# A minibinder against a DUF2147 domain

A phenylalanine sits in a loop of the target, a DUF2147 domain-containing protein from Persicobacter, flanked by strands bearing tyrosines, leucines and charged side chains. A helical minibinder of 92 residues surrounds it. Every structure and binding outcome here is a computer prediction, with nothing measured.

Target: MKTFASALFLMFLSLSTFAQQSPFGKWRTVDDETGEEKAIVEIYESEGRMYGKIVEILLDDKSALCEACPGDKKDQPILGMVIIEGMEKKGAEWVNGQILKPENGKLYDGKIWREGDKLMVRGYLGFLYKTQIWHFVN

Starting binder: SEKEKAIDILLKKLANDDLSKEERRAIILLLIKIQKEEGSDEAKKFKRIRKENPEKWKELQEKGIEFLRNFMKKKGKSEEYIEEVEEIIKEQ

Folding the sequences together gives this model.
Amino acid sequence: MKTFASALFLMFLSLSTFAQQSPFGKWRTVDDETGEEKAIVEIYESEGRMYGKIVEILLDDKSALCEACPGDKKDQPILGMVIIEGMEKKGAEWVNGQILKPENGKLYDGKIWREGDKLMVRGYLGFLYKTQIWHFVN
Amino acid sequence: SEKEKAIDILLKKLANDDLSKEERRAIILLLIKIQKEEGSDEAKKFKRIRKENPEKWKELQEKGIEFLRNFMKKKGKSEEYIEEVEEIIKEQ
């Protein structure tokens, strides 16, 4: 007999595997070149889109400004800045949004997805792409 | 992923080895191929831009040029070596 207990066990495992880990929450970022911890970014959803705001600076200069940022972000504090904007959900991935790098004020097309306690943050750099790994905080 | 590991290997080879200009070009072409083979909406967008808007394509390539310059400079590559890599990228 495919037992009632076996069906319940498989159903329970299926429910567990269907519960995707949310990308929303706080994530620790690192410098691509040094591996140094840079910031904590809060990833949140607004009107069905993904955003990310720097909520803590881990580097020494807590008062750094984005001197090279475009528009209304020029010369504004990096702390509190929204650096991930308008990502659209596509299955388990978030795509078609912009990632701002405050160090140079440049916007990059991006793709973001979660793998366990890691957030994969892919930026497109013309002829190549690079993927950063951010680490879950809470 | 296998593609991310390949990118890492190619970048390390570009910056850590003393490559000829022909070898550097081969690495740049492989990096381009890896991006094309991703097949993402972003990769398709860049292919269209490259064909239809050369000025915009130049702007996008400057992001990769800046990354590689910083990467190679940190690894002690000469300015001449770095400038030759940048020239190769600008030809693409």
């Amino acid at each position: 007999m495919k037992t009632f207990a076996s069906a319940l066990f498989l159903m329970f495992l299926s429910l567990s595997t269907f519960a995707q880990q949310s990308p929303f929450g706080k994530w620790r970022t690192v410098d691509d070149e040094t591996g140094e911890e840079k910031a904590i970014v809060e990833i949140y959803e607004s009107e069905g889109r993904m955003y990310g705001k720097i909520v803590e600076i881990l580097l020494d200069d807590k008062s750094a400004l984005c001197e090279a940022c475009p528009g209304d972000k020029k010369d504004q504090p990096i702390l509190g800045m929204v650096i991930i904007e308008g990502m659209e959900k596509k299955g388990a991935e978030w795509v078609n949004g912009q990632i701002l790098k405050p160090e140079n004020g440049k916007l990059y097309d991006g793709k973001i997805w979660r793998e366990g306690d890691k957030l994969m943050v892919r930026g497109y750099l013309g002829f190549l792409y690079k993927t950063q790994i951010w680490h879950f905080v809470n | 992923s296998e593609k991310e590991k390949a990118i890492d290997i190619l970048l390390k080879k570009l910056a850590n080895d003393d490559l000829s200009k022909e070898e550097r070009r081969a690495i740049i072409l492989l990096l381009i191929k890896i991006q094309k083979e991703e097949g993402s909406d972003e990769a398709k967008k860049f292919k269209r831009i490259r064909k239809e808007n050369p000025e915009k394509w130049k702007e996008l390539q400057e992001k990769g040029i800046e990354f590689l310059r910083n990467f190679m400079k940190k690894k002690g590559k000469s300015e001449e070596y770095i400038e030759e890599v940048e020239e190769i990228i600008k030809e693409q």

That phenylalanine is the target's F127. Mutations always belong to the binder, and residues numbered 90 or higher here belong to the target. Each trial is compared with the baseline, the best design so far.

## Helix 2 and its neighbours

Problem 1. Would E4D, L31S and E66D together make a stronger or a weaker candidate?

Solution. Far weaker, the prediction says. On helix 2, L31 rests against target F127, whereas the small, polar serine only grazes L128. D4 gains a salt bridge to R122 and D66 keeps one to K106, so lost hydrophobic cover is a plausible cause. Binder E38 also loses hold of Y124.

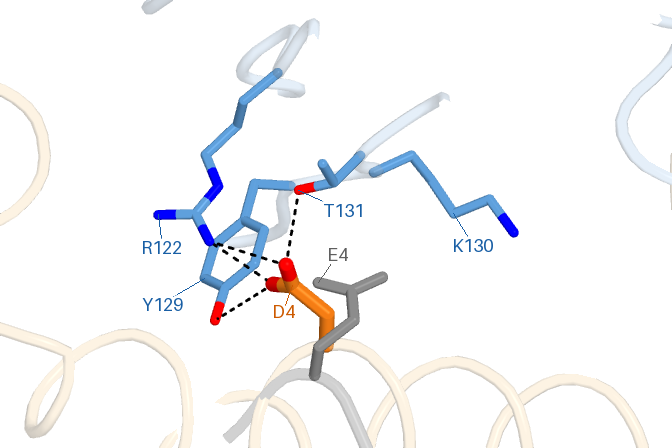
E4D near target R122, Y129 and T131, with the old side chain gray, the new one orange and target residues blue. These views use one predicted model apiece and draw its polar contacts as dashes; the text counts only contacts that most of the models share.

Problem 2. Might the E38Q, F46I variant be expected to bind more poorly?

Solution. Yes, much poorer binding is expected. In the baseline, binder E38 pairs with target K111 and R122 and hydrogen-bonds to Y124, while F46 on helix 3 lies against D109 and Y124. The variant gives up a charge and an aromatic ring, but has no reliable pose to show which matters.

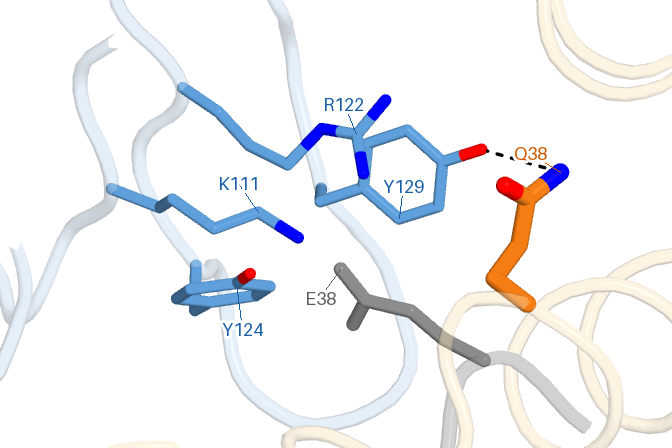
E38Q beside target K111, R122, Y124 and Y129.

Problem 3. Do L31V, E42Y and E66D reduce affinity?

Solution. Yes, predicted affinity falls. Valine is hydrophobic but shorter than leucine, and it too leaves F127. On helix 3, Y42 trades the glutamate's hydrogen bond to the N96 backbone for one to G126, while D66 still pairs with K106. Reach may matter at position 31.

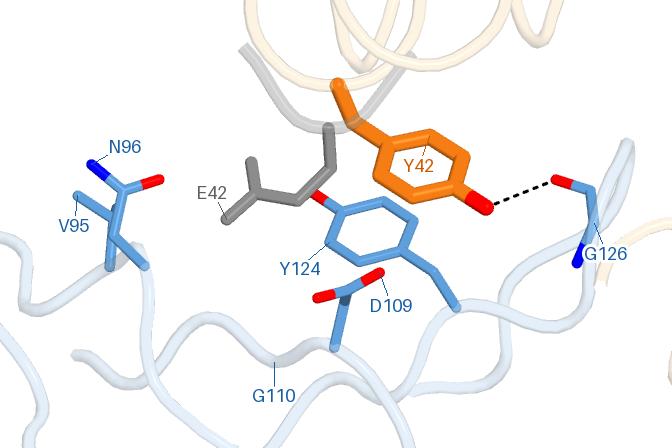
E42Y among target N96, D109, Y124 and G126.

Problem 4. Is the I28F, E38D variant a stronger or a weaker candidate?

Solution. Much weaker, as modelled. Binder I28 only brushes F127, and phenylalanine adds bulk there. Aspartate keeps the charge at 38 but may be too short for K111 and R122. With no dependable pose, either could be responsible.

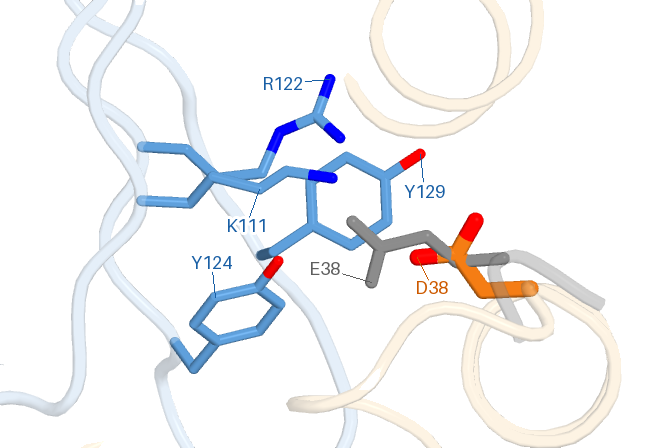
E38D, laid onto the baseline pose, near target K111, R122 and Y124.

## Around the F127 loop

Problem 5. Should we expect poorer binding with L31Q and L68I?

Solution. Yes, far poorer in the prediction. Both binder leucines lie against F127. Afterwards the pose shifts: I68 on helix 4 meets L128 instead, Q31 scarcely reaches the target, and binder D41 approaches the like-charged E93. The leucines may help seat the ring.

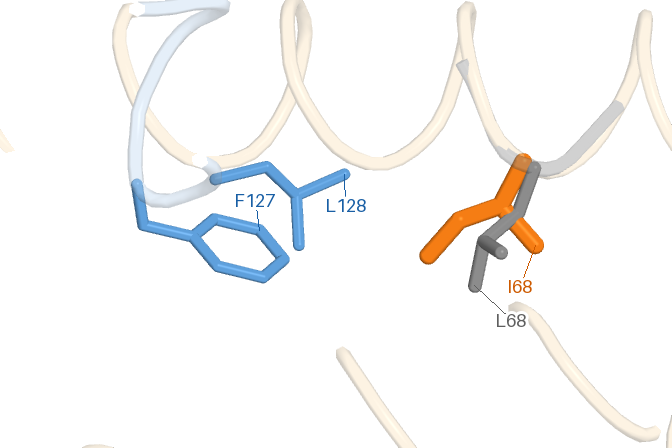
L68I near target F127 and L128, with the old binder laid onto the new pose.

Problem 6. Do D8Q, I34V and Q61M lower affinity?

Solution. Yes, computed affinity drops sharply. The mutations remove the charge that pairs with K130, shorten a side chain touching Y129, and replace an amide bonded to the F127 backbone. No convincing pose emerges, so we cannot divide the blame.

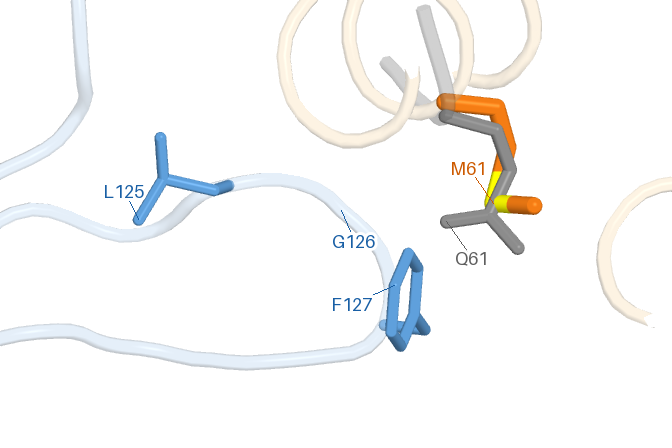
Q61M, laid onto the baseline pose, beside target L125, G126 and F127.

Problem 7. Would D8N, L31E and K63R strengthen or weaken the candidate?

Solution. They are predicted to weaken it greatly. Binder position 8 again loses its charge, and an acid replaces the leucine beside F127. Arginine keeps the charge of K63, which contacts L107 and Y108. The other changes look more disruptive, but the pose is too uncertain to tell.

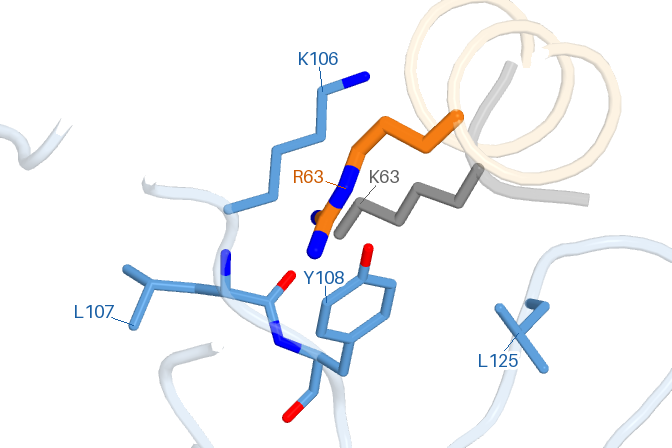
K63R, laid onto the baseline pose, near target K106, L107 and Y108.

## The strands bearing Y124 and Y129

Problem 8. Might E38Q with E42R bind more poorly?

Solution. Yes, much poorer binding is expected. Q38 makes no lasting contact, and binder E37 takes over K111 and R122. R42 leaves N96 for a salt bridge with D109, while binder F46 slips off Y124. These substitute charge pairs apparently cannot replace the original arrangement.

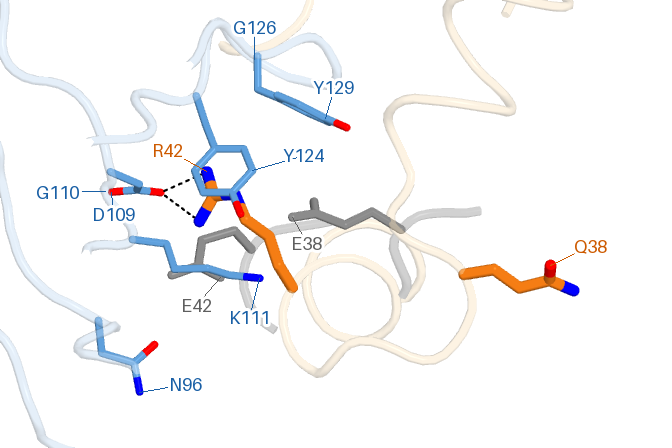
E42R and E38Q among target N96, D109, K111 and Y124.

Problem 9. Do I7Q and Q61N reduce affinity?

Solution. No, predicted affinity increases. On helix 1, I7 simply leans on Y129, whereas Q7 lies against L128 and hydrogen-bonds to the Y129 backbone. N61 preserves the glutamine's contacts with F127, and binder L11 now reaches L128. Satisfying a strand's backbone may explain the gain, though neither mutation is tested alone. Both enter the baseline.

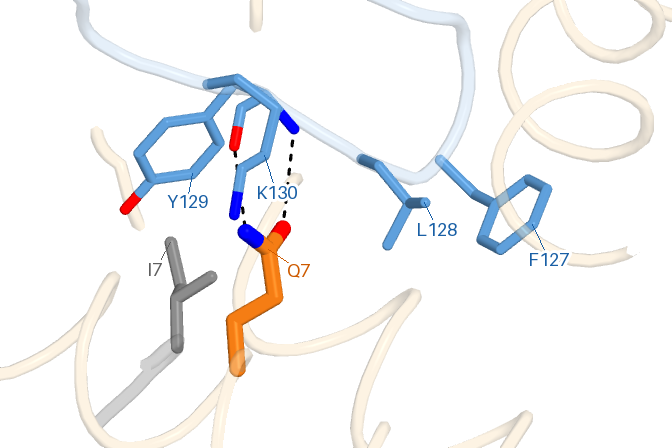
I7Q beside target L128 and Y129.

Problem 10. Is the K45Y, F46H variant a stronger or a weaker candidate?

Solution. Far weaker, by prediction. Y45 turns the lysine's salt bridge with D109 into a neutral hydrogen bond. H46 bonds to the G126 backbone but gives up the phenylalanine's packing on G126 and F127. Binder E38 also loses K111. The new hydrogen bonds seem poor compensation.

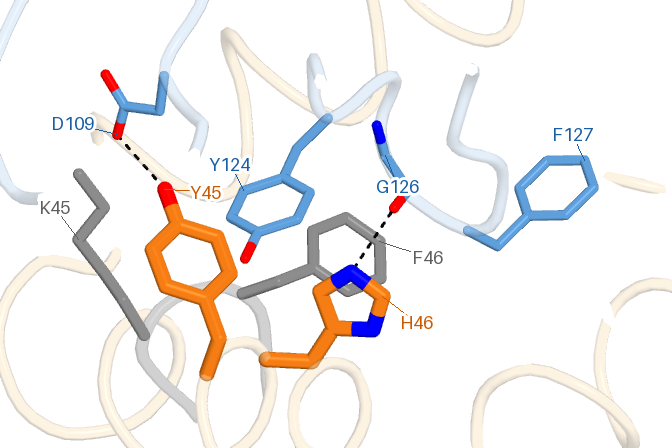
F46H and K45Y near target D109, Y124, G126 and F127.

Problem 11. Would we expect E4D with F67Y to bind more poorly?

Solution. No, binding should be similar, and the baseline stays. D4 retains the R122 salt bridge and a hydrogen bond to T131, but packs less. On helix 4, Y67 loses L128 and adds a hydrogen bond to K130. This suggests E4D is not the main problem in trial 1.

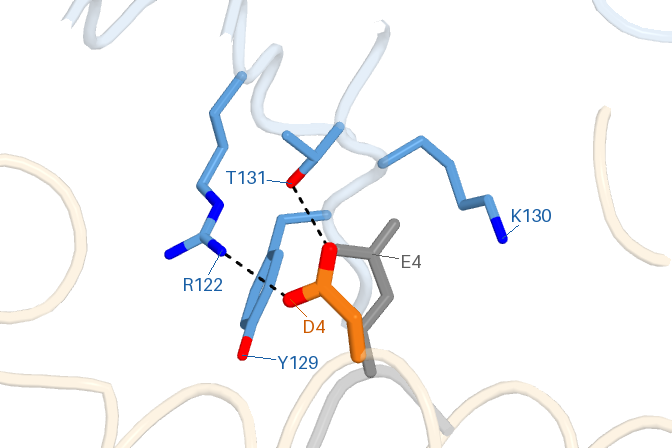
E4D beside target R122, K130 and T131.

Problem 12. Do E38S and E42R cost affinity?

Solution. Yes, the computed loss is large. R42 again pairs with D109, but serine, short and neutral, keeps none of the glutamate's hold on K111, R122 or the tyrosines. The result echoes trial 8, although E42R is present both times and may share the blame.

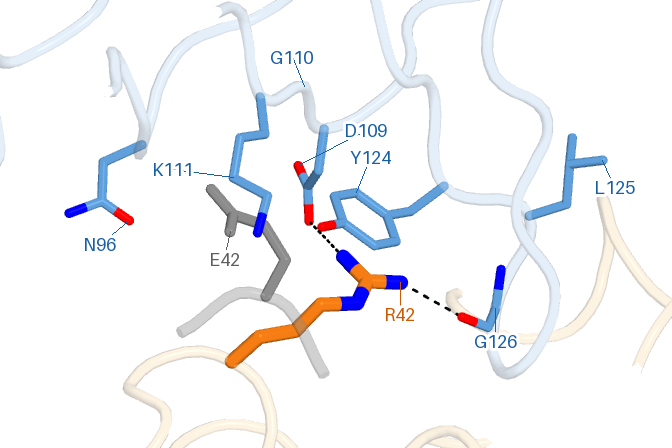
E42R near target N96, D109 and Y124.

## Helices 3 and 4, from K106 to the loop

Problem 13. Would K63L and F67W make a stronger or a weaker candidate?

Solution. Stronger, the prediction says. L63 gives up the lysine's hydrogen bond to the L107 backbone and nestles against K106, Y108 and L125. W67 offers a larger ring to the same L125, L128 and K130. Fuller hydrophobic cover, and one less positive charge near K106, may both help. The pair joins the baseline.

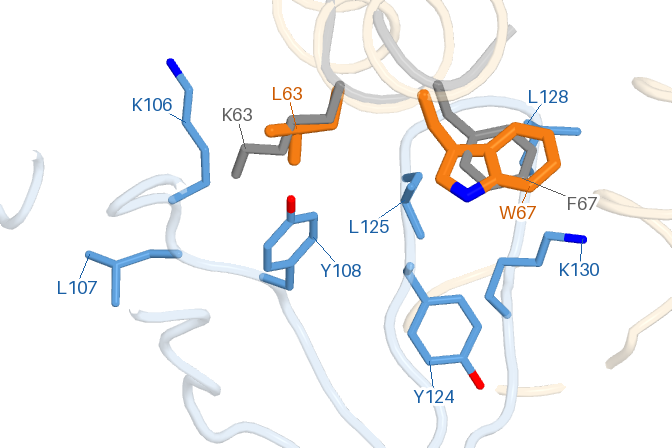
K63L and F67W against target K106, Y108, L125, L128 and K130.

Problem 14. Might A15G with F46Y bind more poorly?

Solution. No, similar binding is expected. Binder position 15 has no stable target contact either way. Y46 leaves F127 but keeps G126, lies against Y124 and hydrogen-bonds to D109 with its hydroxyl. It looks like an even trade, and the baseline is unchanged.

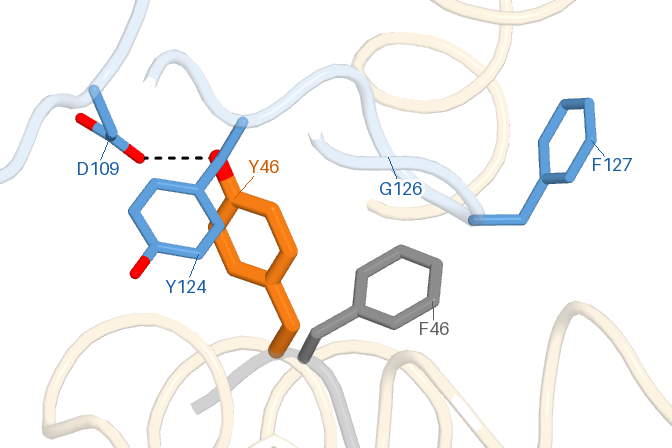
F46Y among target D109, Y124, G126 and F127.

Problem 15. Do I32F, K45R and N70S reduce affinity?

Solution. No, modelled affinity rises. On helix 2, F32 presses against the F127 ring that isoleucine only skims. R45 keeps the D109 salt bridge, and its branched tip also hydrogen-bonds to N96. Position 70 stays clear of the target, making the first two the likelier contributors. All three are carried forward.

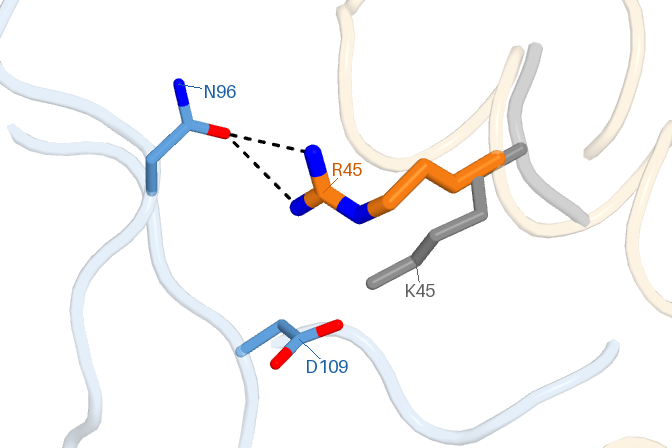
K45R beside target N96 and D109.

Problem 16. Is the I34M, E42V variant a stronger or a weaker candidate?

Solution. Neither; it is predicted to be equivalent, so we keep the baseline. Binder position 34 hardly meets Y129 with either side chain. V42 loses the N96 hydrogen bond but still lies against Y124, suggesting that this bond is dispensable.

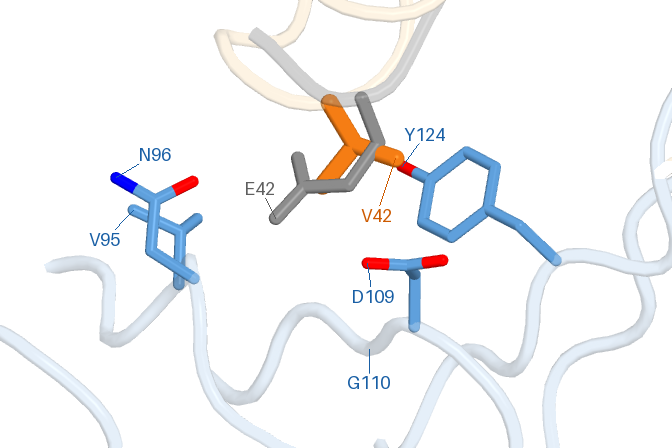
E42V near target N96 and Y124.

## Helices 1 and 2 along Y129

Problem 17. Should Q7V with F32A be expected to bind more poorly?

Solution. Yes, poorer binding is predicted. Valine cannot make the glutamine's hydrogen bond to the Y129 backbone, and it leaves L128. A32 still touches F127 but offers little surface, and binder L31 loses that ring. This fits the gains in trials 9 and 15 without separating the positions.

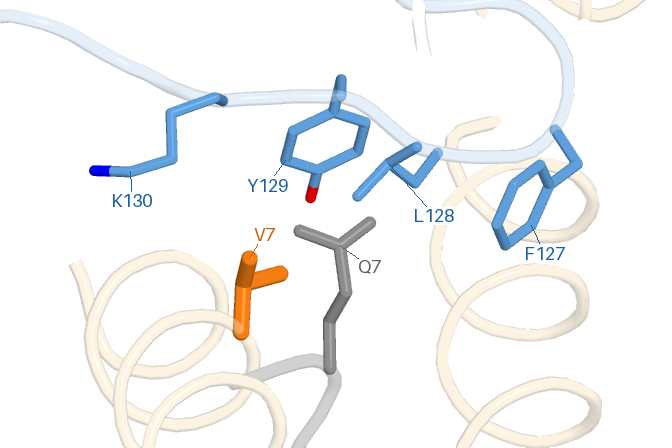
Q7V beside target L128 and Y129.

Problem 18. Do E38R and E42D lower affinity?

Solution. Yes, predicted affinity decreases. R38 rests on Y129, but its positive charge cannot pair with K111 or R122. D42 keeps Y124 and loses N96, as the tolerated valine does, so suspicion falls on position 38. The contacts do not explain why reversing this charge costs less than earlier replacements.

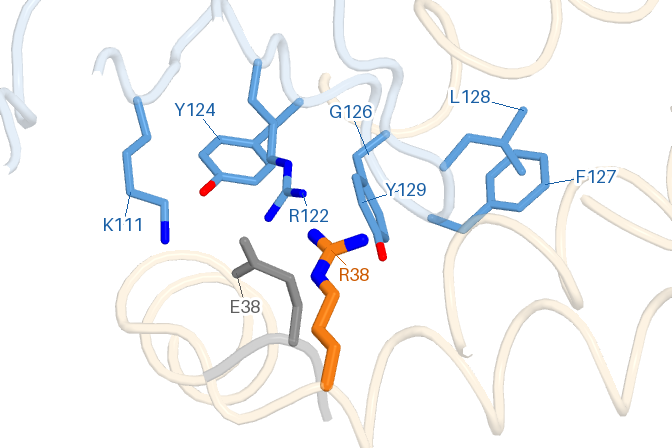
E38R among target K111, R122, Y124 and Y129.

Problem 19. Would E4M and Q35E strengthen or weaken the candidate?

Solution. The prediction is far weaker. M4 stays on Y129 but loses the R122 salt bridge and the hydrogen bonds to T131. On helix 2, E35 still touches F127 but loses the glutamine's bond to the G126 backbone, probably because a carboxylate cannot donate one. Either loss could matter.

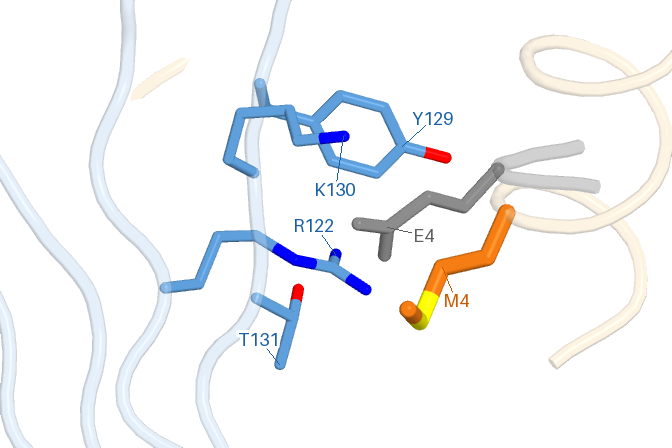
E4M near target R122, Y129 and T131.

## What the target wants

The best design comes from trial 15 and carries I7Q, I32F, K45R, Q61N, K63L, F67W and N70S. Its modelled interface is confident, and it is predicted to bind far better than the start.

Final binder: SEKEKAQDILLKKLANDDLSKEERRAIILLLFKIQKEEGSDEAKRFKRIRKENPEKWKELNELGIEWLRSFMKKKGKSEEYIEEVEEIIKEQ

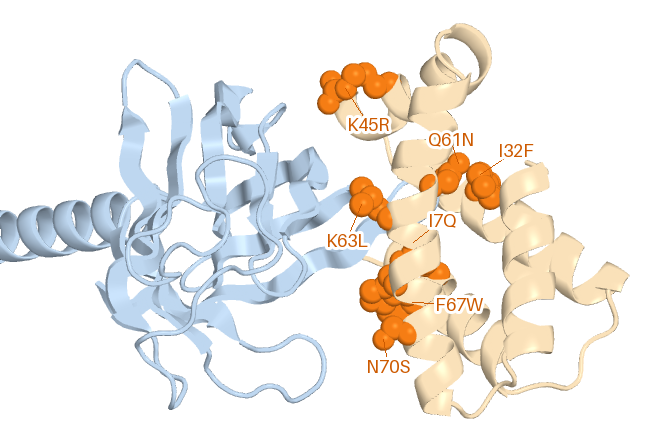
The final complex, with the target pale blue, the binder pale orange and side chains that differ from the start as orange spheres.

Since mutations come in groups, each preference is an inference. The predictions favor hydrophobic cover around target F127, with leucine at binder position 31, phenylalanine at 32, and phenylalanine or tyrosine at 46. L63 and W67 suit the neighbouring patch around L125.

They also favor amides at binder positions 7, 35 and 61, which bond to the target's backbone between G126 and Y129. Charges should complement the strands: glutamate at 38 for K111 and R122, an acid at 4 for R122, aspartate at 8 for K130, and arginine at 45 for D109. Binder positions 15, 34 and 42 appear more forgiving.

Above all, the predictions argue against replacing the binder's E38 or L31, since every variant that does so fares worse. They also discourage neutralizing position 8 or 45, or putting an acid at 35.